The target is the RCK C-terminal domain of the Trk system potassium uptake protein TrkA homolog from Archaeoglobus fulgidus, and the binder is a nanobody.

Target: MRIETLAEIEGTAVVEVVVRNTRLVGKALKDLPLPKDAIIGAIVRGNECLIPRGDTTIEYEDRLLVFAKWDEIEKIEEIFR

Starting nanobody: QVQLVESGGGLVQAGDSLRLSCAASGRTFSVYAYGWFRQALGKEREFVAVIRAIGGSTYYTDSVKGRFTISRDNAKNTVYLQMNSLKPEDTAVYYCARGKGGGPLSEYSVSDVDYWGQGTQVTVSS

The predicted pose of the binder on its target:
Amino acid sequence: MRIETLAEIEGTAVVEVVVRNTRLVGKALKDLPLPKDAIIGAIVRGNECLIPRGDTTIEYEDRLLVFAKWDEIEKIEEIFR
Amino acid sequence: QVQLVESGGGLVQAGDSLRLSCAASGRTFSVYAYGWFRQALGKEREFVAVIRAIGGSTYYTDSVKGRFTISRDNAKNTVYLQMNSLKPEDTAVYYCARGKGGGPLSEYSVSDVDYWGQGTQVTVSS
């Protein structure tokens, strides 16, 4: 499982996490078990960058751009592993 | 609950080299900055080197520039400190540290650290 930091802003990380958890494939973003303050701001799928909505579904090996607090990073990694 | 385990310390002669390793537990190694601090007997713990998560940039305290090199291997969850041309004044317990975030651009203070290793002794004799 790969997770990388792309940016940080005062106590908040912007991370890219790869979707490897097959139980989540096909779920809408609104139905994901994300921490309360975490937001998925973009999905990189192949060569495209999608600006998602709550009903957007995720696919295997999508790269999710997630805004989250540093103390939630371990949980986010676990969700998508 | 990240654990940091240092290894590679020992007793060496002035002019020798040592490589310290720090194995980090968990699956988020690549997200954080890592650094090395050291503490000589009777002194406060001081910054030695840091490697950032973003861009992999490195920063060193002045007394070790050109002699020490920090590096990381994200595949092995390991941080290294290559110490060349060792001097007696490098004698200290060396601590691996994980930053609270991706790391500062230039200086890394104890207040930026959320996990410490147990330390490894480096002793450099004349």

The site combines a helical face (Trp70, Ile73, Glu74, Glu77), strand residues (Ile3 to Glu8, Val15) and the terminal Met1 and Arg81. Numbering is sequential along each chain, rather than following an antibody scheme. All structures and binding outcomes here are computed, not measured. Each design modifies the nanobody that is best so far, the incumbent, and is compared with it.

## Design 1

The changes are p.Ile54Phe, p.Lys100Val and p.Gly103Lys. Ile54 in CDR2 rests on target Thr5, Leu6 and Ala7, while CDR3's Lys100 and Gly103 graze target Trp70 and Glu8, respectively. This design underperforms in silico and has no reliable pose. Phenylalanine may be too bulky against the strand, but the changes cannot be separated.

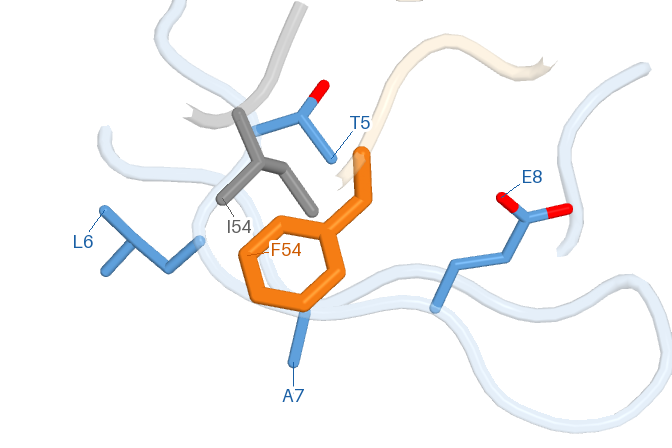
p.Ile54Phe beside target Thr5 to Glu8, with the old side chain gray, the new one orange and target residues blue. In every panel, a dashed line is a polar contact in that particular model; the discussion ignores those that don't recur across predictions.

## Design 2

Here p.Arg27Lys stands alone. Arg27 in CDR1 lies against target Glu77 and the like-charged Arg81. The variant comes out behind in the prediction, with its placement uncertain. Lysine keeps the positive charge while giving up arginine's flat guanidinium group, which may provide useful packing.

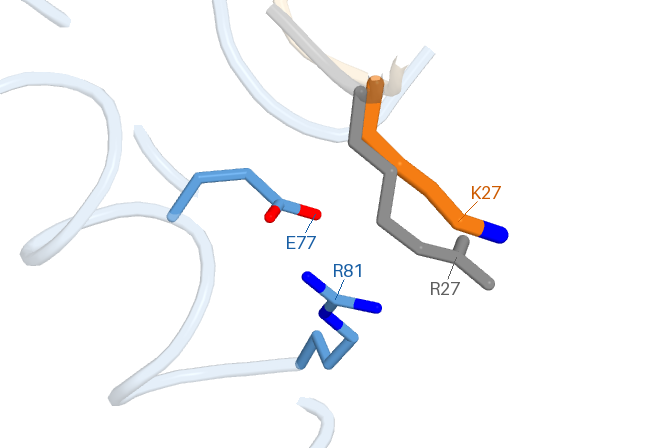
p.Arg27Lys with target Glu77 and Arg81.

## Design 3

Next is p.Thr28Lys. CDR1's Thr28 hydrogen-bonds to target Glu74 and sits against both it and Glu77. A weaker binder is expected, and no dependable pose emerges. Lysine looks attractive beside glutamates, but probably cannot reproduce the close fit of a short, branched side chain with a hydroxyl.

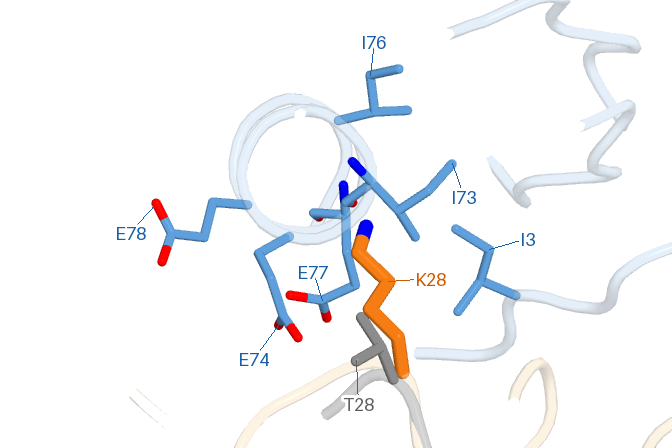
p.Thr28Lys overlaid on the earlier pose, near target Ile73, Glu74 and Glu77.

## Design 4

This design combines p.Arg27Lys, p.Ser30Phe and p.Val31Leu in CDR1. Arg27 meets target Glu77 and Arg81, and Ser30 hydrogen-bonds to the target's Ile3 backbone. Val31 nestles among target Ile3, Glu4, Trp70 and Ile73, its backbone bonding to Thr5. The combination underperforms in silico, without a trustworthy pose. The larger residues may crowd the strand, though Lys27 is already unfavorable alone.

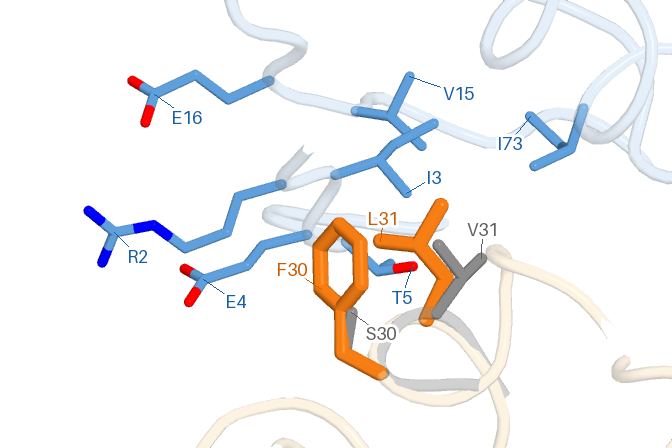
p.Val31Leu and p.Ser30Phe overlaid on the earlier pose, near target Ile3, Glu4, Thr5 and Ile73.

## Design 5

The only change is p.Gly102Ala in CDR3, where glycine's backbone hydrogen-bonds to target Glu8. It outperforms the starting nanobody in silico and becomes the incumbent. Ala102 loses that bond and instead leans on target Trp70. A small methyl group against the indole ring plausibly gives more than the bond did, and alanine may also steady the loop.

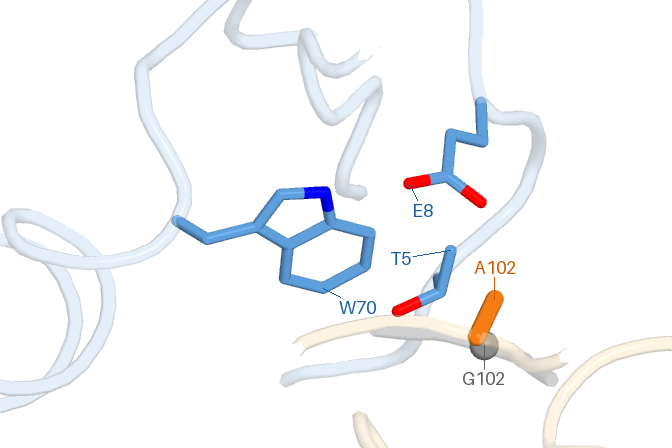
p.Gly102Ala with target Thr5, Glu8 and Trp70.

## Design 6

Now come p.Thr28Ser, p.Ile54Tyr and p.Gly101Asp. Thr28 touches target Ile73, Glu74 and Glu77, hydrogen-bonding to Glu74. Ile54 covers target Thr5 to Ala7, and CDR3's Gly101 brushes target Glu8 and Trp70. The design comes out far behind in the prediction and cannot be placed reliably. Losing threonine's methyl, enlarging residue 54 or putting an acid near Glu8 could each contribute.

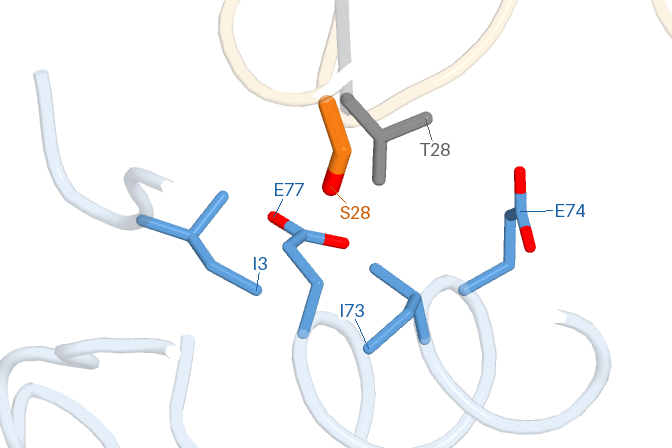
p.Thr28Ser overlaid on the earlier pose, with target Ile3, Ile73, Glu74 and Glu77.

## Design 7

The changes are p.Arg27Tyr, p.Ser30Asn and p.Asp112Ser. In the incumbent, Arg27 forms a salt bridge with target Glu77 but lies close to target Arg81. Ser30 bonds to the target's Ile3 backbone, and CDR3's Asp112 has no consistent target contact.

This is expected to be a stronger binder, and all its changes carry forward alongside Ala102. Tyr27 lies against target Glu77 and Arg81, Asn30 rests on target Met1 and Glu4, and Ser112 still lacks a steady partner. A neutral ring may preserve packing while relieving repulsion from Arg81, although no change is isolated.

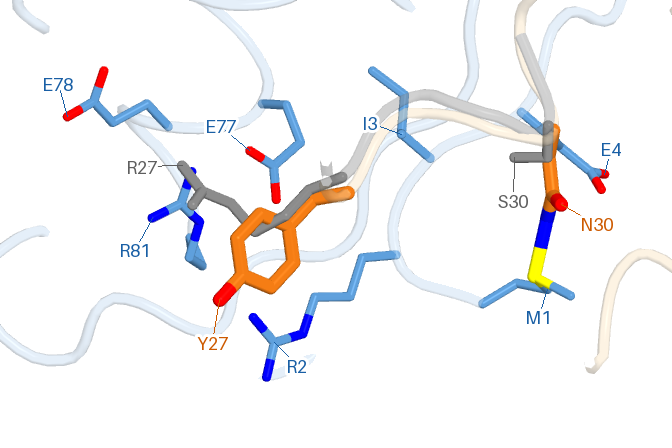
p.Arg27Tyr and p.Ser30Asn with target Met1, Glu4, Glu77 and Arg81.

## Design 8

With p.Thr28Arg, the change again falls on the threonine that bonds to target Glu74 and contacts Glu77. The prediction puts it far behind the incumbent, with no credible pose. As with lysine, complementary charge apparently cannot make up for threonine's compact fit.

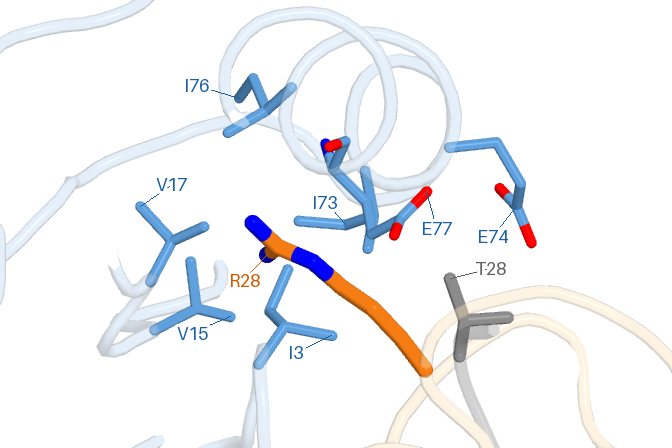
p.Thr28Arg overlaid on the earlier pose, near target Ile73, Glu74 and Glu77.

## Design 9

Here p.Thr28Ala joins p.Val31Thr and p.Ala102His. Thr28 bonds to target Glu74, Val31 sits among target Ile3, Glu4, Trp70 and Ile73, and Ala102 touches Trp70. A much weaker binder is expected, and its orientation is unresolved. Possible costs include the missing hydroxyl at 28, a polar group in valine's largely hydrophobic setting, and extra bulk at 102.

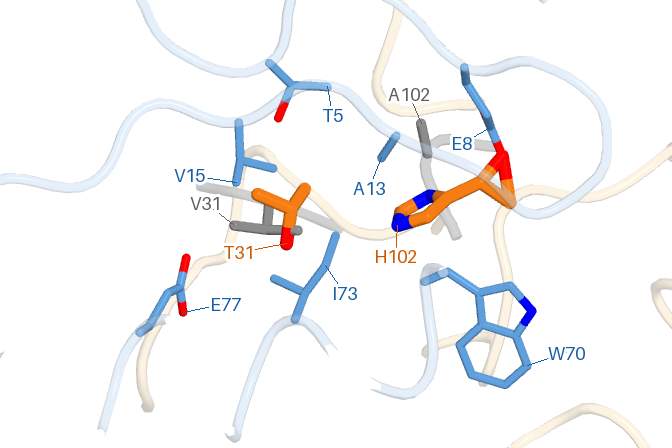
p.Val31Thr and p.Ala102His near target Thr5, Glu8, Trp70 and Ile73.

## Design 10

This design makes p.Tyr27Arg, p.Thr28Met and p.Lys100Tyr. Tyr27 rests on target Glu77 and Arg81, Thr28 bonds to target Glu74, and Lys100 skims target Trp70. It underperforms badly in silico, leaving the pose in doubt. Methionine cannot supply threonine's hydroxyl bond, which makes it a suspect, though the other changes may share the cost.

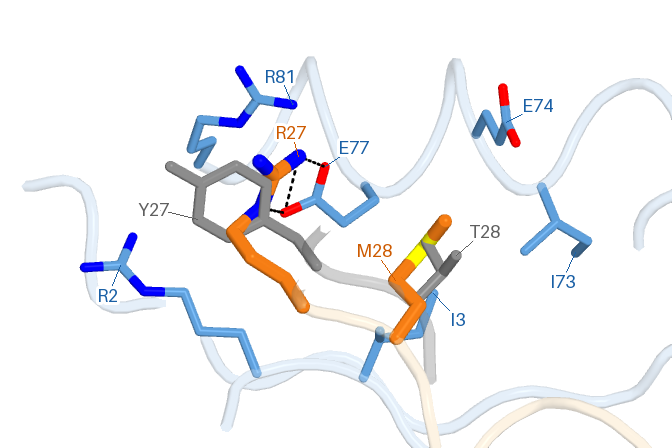
p.Thr28Met and p.Tyr27Arg near target Glu74, Glu77 and Arg81.

## Design 11

The next set is p.Tyr27Arg, p.Ile54Leu and p.Lys100Asn. Tyr27 contacts target Glu77 and Arg81, Ile54 lies along target Thr5 to Ala7, and Lys100 only grazes target Trp70. In the prediction it falls far behind, with no dependable placement. Arg27 brings back a like charge near Arg81, but earlier designs dock with it, so leucine's different branching or the loss of lysine may also matter.

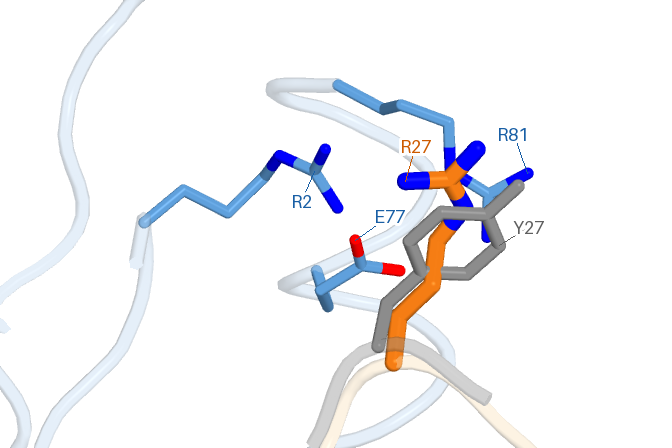
p.Tyr27Arg with target Arg2, Glu77 and Arg81.

## Design 12

Here the changes are p.Tyr32Phe, p.Arg98Lys and p.Lys100Asn. CDR1's Tyr32 contacts target Trp70 and hydrogen-bonds to target Glu74. CDR3's Arg98 forms a salt bridge with that same glutamate, and Lys100 brushes Trp70. The result is expected to be a much weaker binder, and no convincing pose appears. Removing the hydroxyl while shortening the salt-bridge partner may leave Glu74 poorly satisfied.

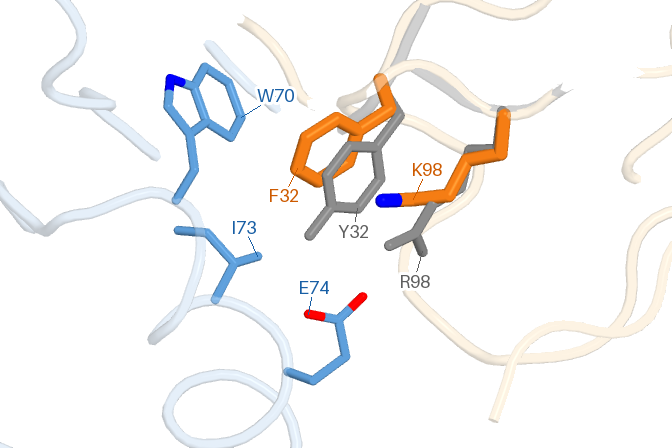
p.Tyr32Phe and p.Arg98Lys overlaid on the earlier pose, with target Trp70, Ile73 and Glu74.

## Design 13

This design pairs p.Tyr32Phe with the reversions p.Asn30Ser and p.Ala102Gly. Asn30 touches target Met1 and Glu4, Tyr32 meets target Trp70 and bonds to Glu74, and Ala102 rests on Trp70. It underperforms in silico.

Ser30 regains its bond to the target's Ile3 backbone, and Gly102 its bond to target Glu8. Phe32 contacts target Trp70, Ile73 and Glu74 without a hydrogen bond. Elsewhere, binder Thr28 reaches target Ile73, while binder Ile54 touches target Glu8 and binder Arg52 forms a salt bridge with it. Added contacts evidently need not help. Given design 5, losing alanine's methyl is a likely cost.

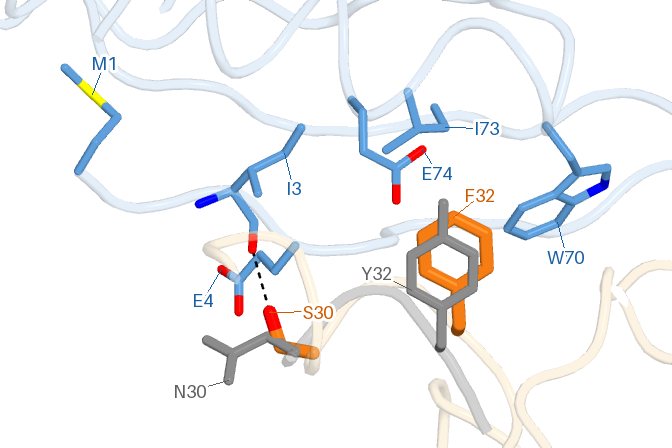
p.Tyr32Phe and p.Asn30Ser with target Met1, Ile3, Glu4, Trp70, Ile73 and Glu74.

## Design 14

Next are p.Thr28Ser, p.Asn30Tyr and p.Gly101Val. Thr28 bonds to target Glu74, Asn30 meets target Met1 and Glu4, and Gly101 lightly touches target Trp70. The variant comes out far behind in the prediction, its binding mode unclear. Serine's hydroxyl may not suffice without threonine's methyl, or the larger residues may distort their loops.

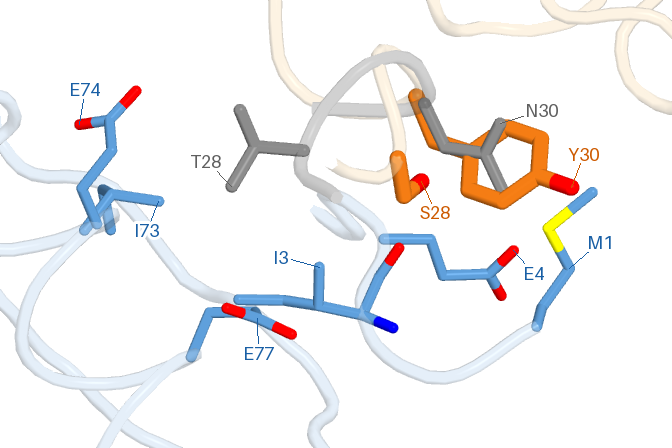
p.Asn30Tyr and p.Thr28Ser overlaid on the earlier pose, near target Met1, Glu4, Glu74 and Glu77.

## Design 15

This one carries p.Thr28Asp, p.Tyr32Asn and p.Gly101Arg. Thr28 and Tyr32 both hydrogen-bond to target Glu74, while Tyr32 and, marginally, Gly101 touch target Trp70. It underperforms by a wide margin in silico and yields no reliable pose. Aspartate would face the target's glutamates with a like charge, and asparagine offers Trp70 no ring, so either could be responsible.

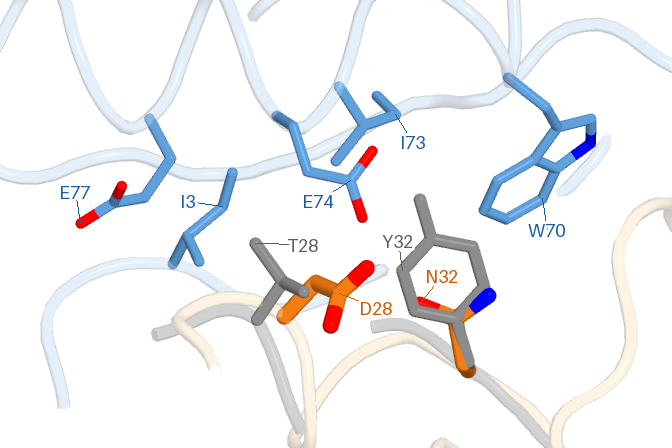
p.Thr28Asp and p.Tyr32Asn overlaid on the earlier pose, near target Trp70, Glu74 and Glu77.

## Design 16

The changes are p.Thr28Gly, p.Tyr32Ala and p.Gly103Ser. Thr28 and Tyr32 bond to target Glu74 and contact Glu77 and Trp70, respectively, while Gly103 skims target Glu8. The design is expected to be a far weaker binder, with no settled placement. Trimming both CDR1 side chains probably removes much of the surface that fits the helix.

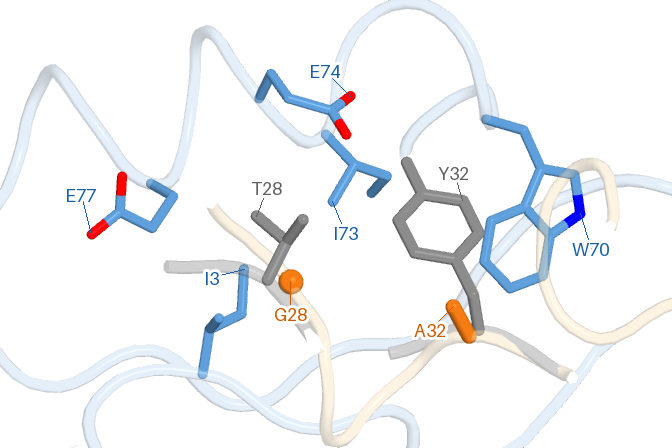
p.Thr28Gly and p.Tyr32Ala overlaid on the earlier pose, near target Trp70, Ile73, Glu74 and Glu77.

## Design 17

Here p.Tyr32Phe comes with p.Arg52Gly and p.Gly56Asp. Tyr32 lies against target Trp70 and bonds to Glu74, while the two CDR2 residues have no persistent target contact. The design comes out ahead in the prediction and becomes the incumbent, keeping all three changes.

Phe32 contacts target Trp70 and Ile73, and binder Thr28 also reaches Ile73. The ring seems to suit this hydrophobic patch even without a hydroxyl. However, Phe32 also appears in designs 12 and 13, so it cannot take sole credit. Gly52 and Asp56 make no steady contact, leaving any contribution from them unexplained.

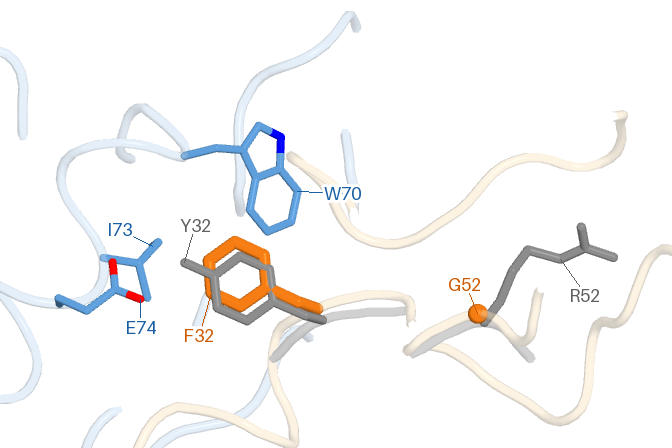
p.Tyr32Phe and p.Arg52Gly, with target Trp70, Ile73 and Glu74.

## Design 18

This design makes p.Asn30Ser, p.Val31Ile and p.Gly101Ser. Asn30 touches target Met1 and Glu4, Val31 fits among target Ile3, Glu4, Trp70 and Ile73, and Gly101 grazes Trp70. It underperforms heavily in silico and cannot be docked convincingly. Since Ser30 permits a pose in earlier designs, crowding at 31 or lost flexibility at 101 seems the likelier cause.

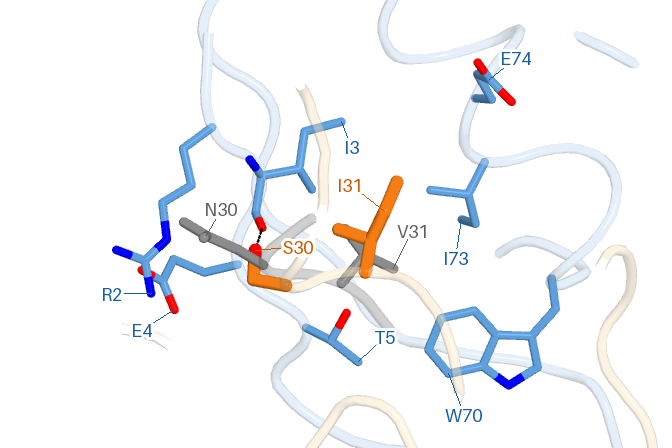
p.Val31Ile and p.Asn30Ser near target Ile3, Glu4, Trp70 and Ile73.

## What the predictions favor

Design 17 is the overall best, far ahead of the starting nanobody in the prediction, although its modelled interface is only moderately confident. It carries p.Arg27Tyr, p.Ser30Asn, p.Tyr32Phe, p.Arg52Gly, p.Gly56Asp, p.Gly102Ala and p.Asp112Ser.

Final nanobody: QVQLVESGGGLVQAGDSLRLSCAASGYTFNVFAYGWFRQALGKEREFVAVIGAIGDSTYYTDSVKGRFTISRDNAKNTVYLQMNSLKPEDTAVYYCARGKGAGPLSEYSVSSVDYWGQGTQVTVSS

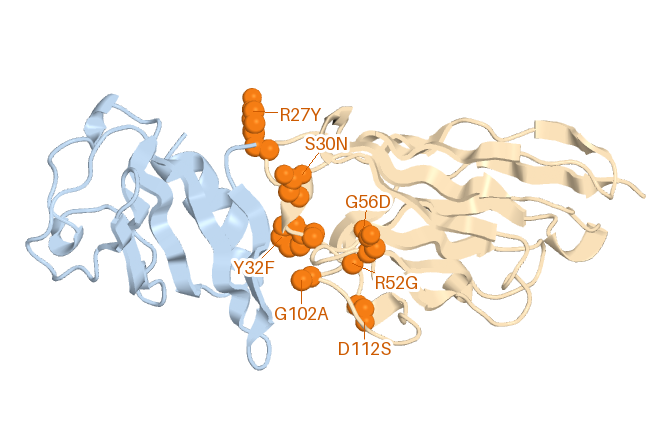
The whole final complex, with the target pale blue, the binder pale orange and side chains that differ from the start as orange spheres.

CDR1 carries most of the interface. The predictions favor compact Thr28 bonding to target Glu74, Val31 between the target's strand and helix, and an aromatic residue 32 against target Trp70. Neutral Tyr27 suits target Glu77 and Arg81, and Asn30 suits target Met1 and Glu4, though both arrive together. Outside CDR1, the favored arrangement has branched Ile54 on target Thr5 and Ala7, Arg98 paired with target Glu74, and small Ala102 on target Trp70.

The clearest things to avoid are long basic residues at binder position 28 and lysine at 27, each unfavorable alone. Other replacements at 28, any at 31, 54, 98, 100, 101 or 103, and non-aromatic residues at 32 also fare poorly, but only in combinations, so those warnings are less certain. Overall, the predictions favor close-fitting side chains over added bulk or charge chosen simply to match the target's glutamates.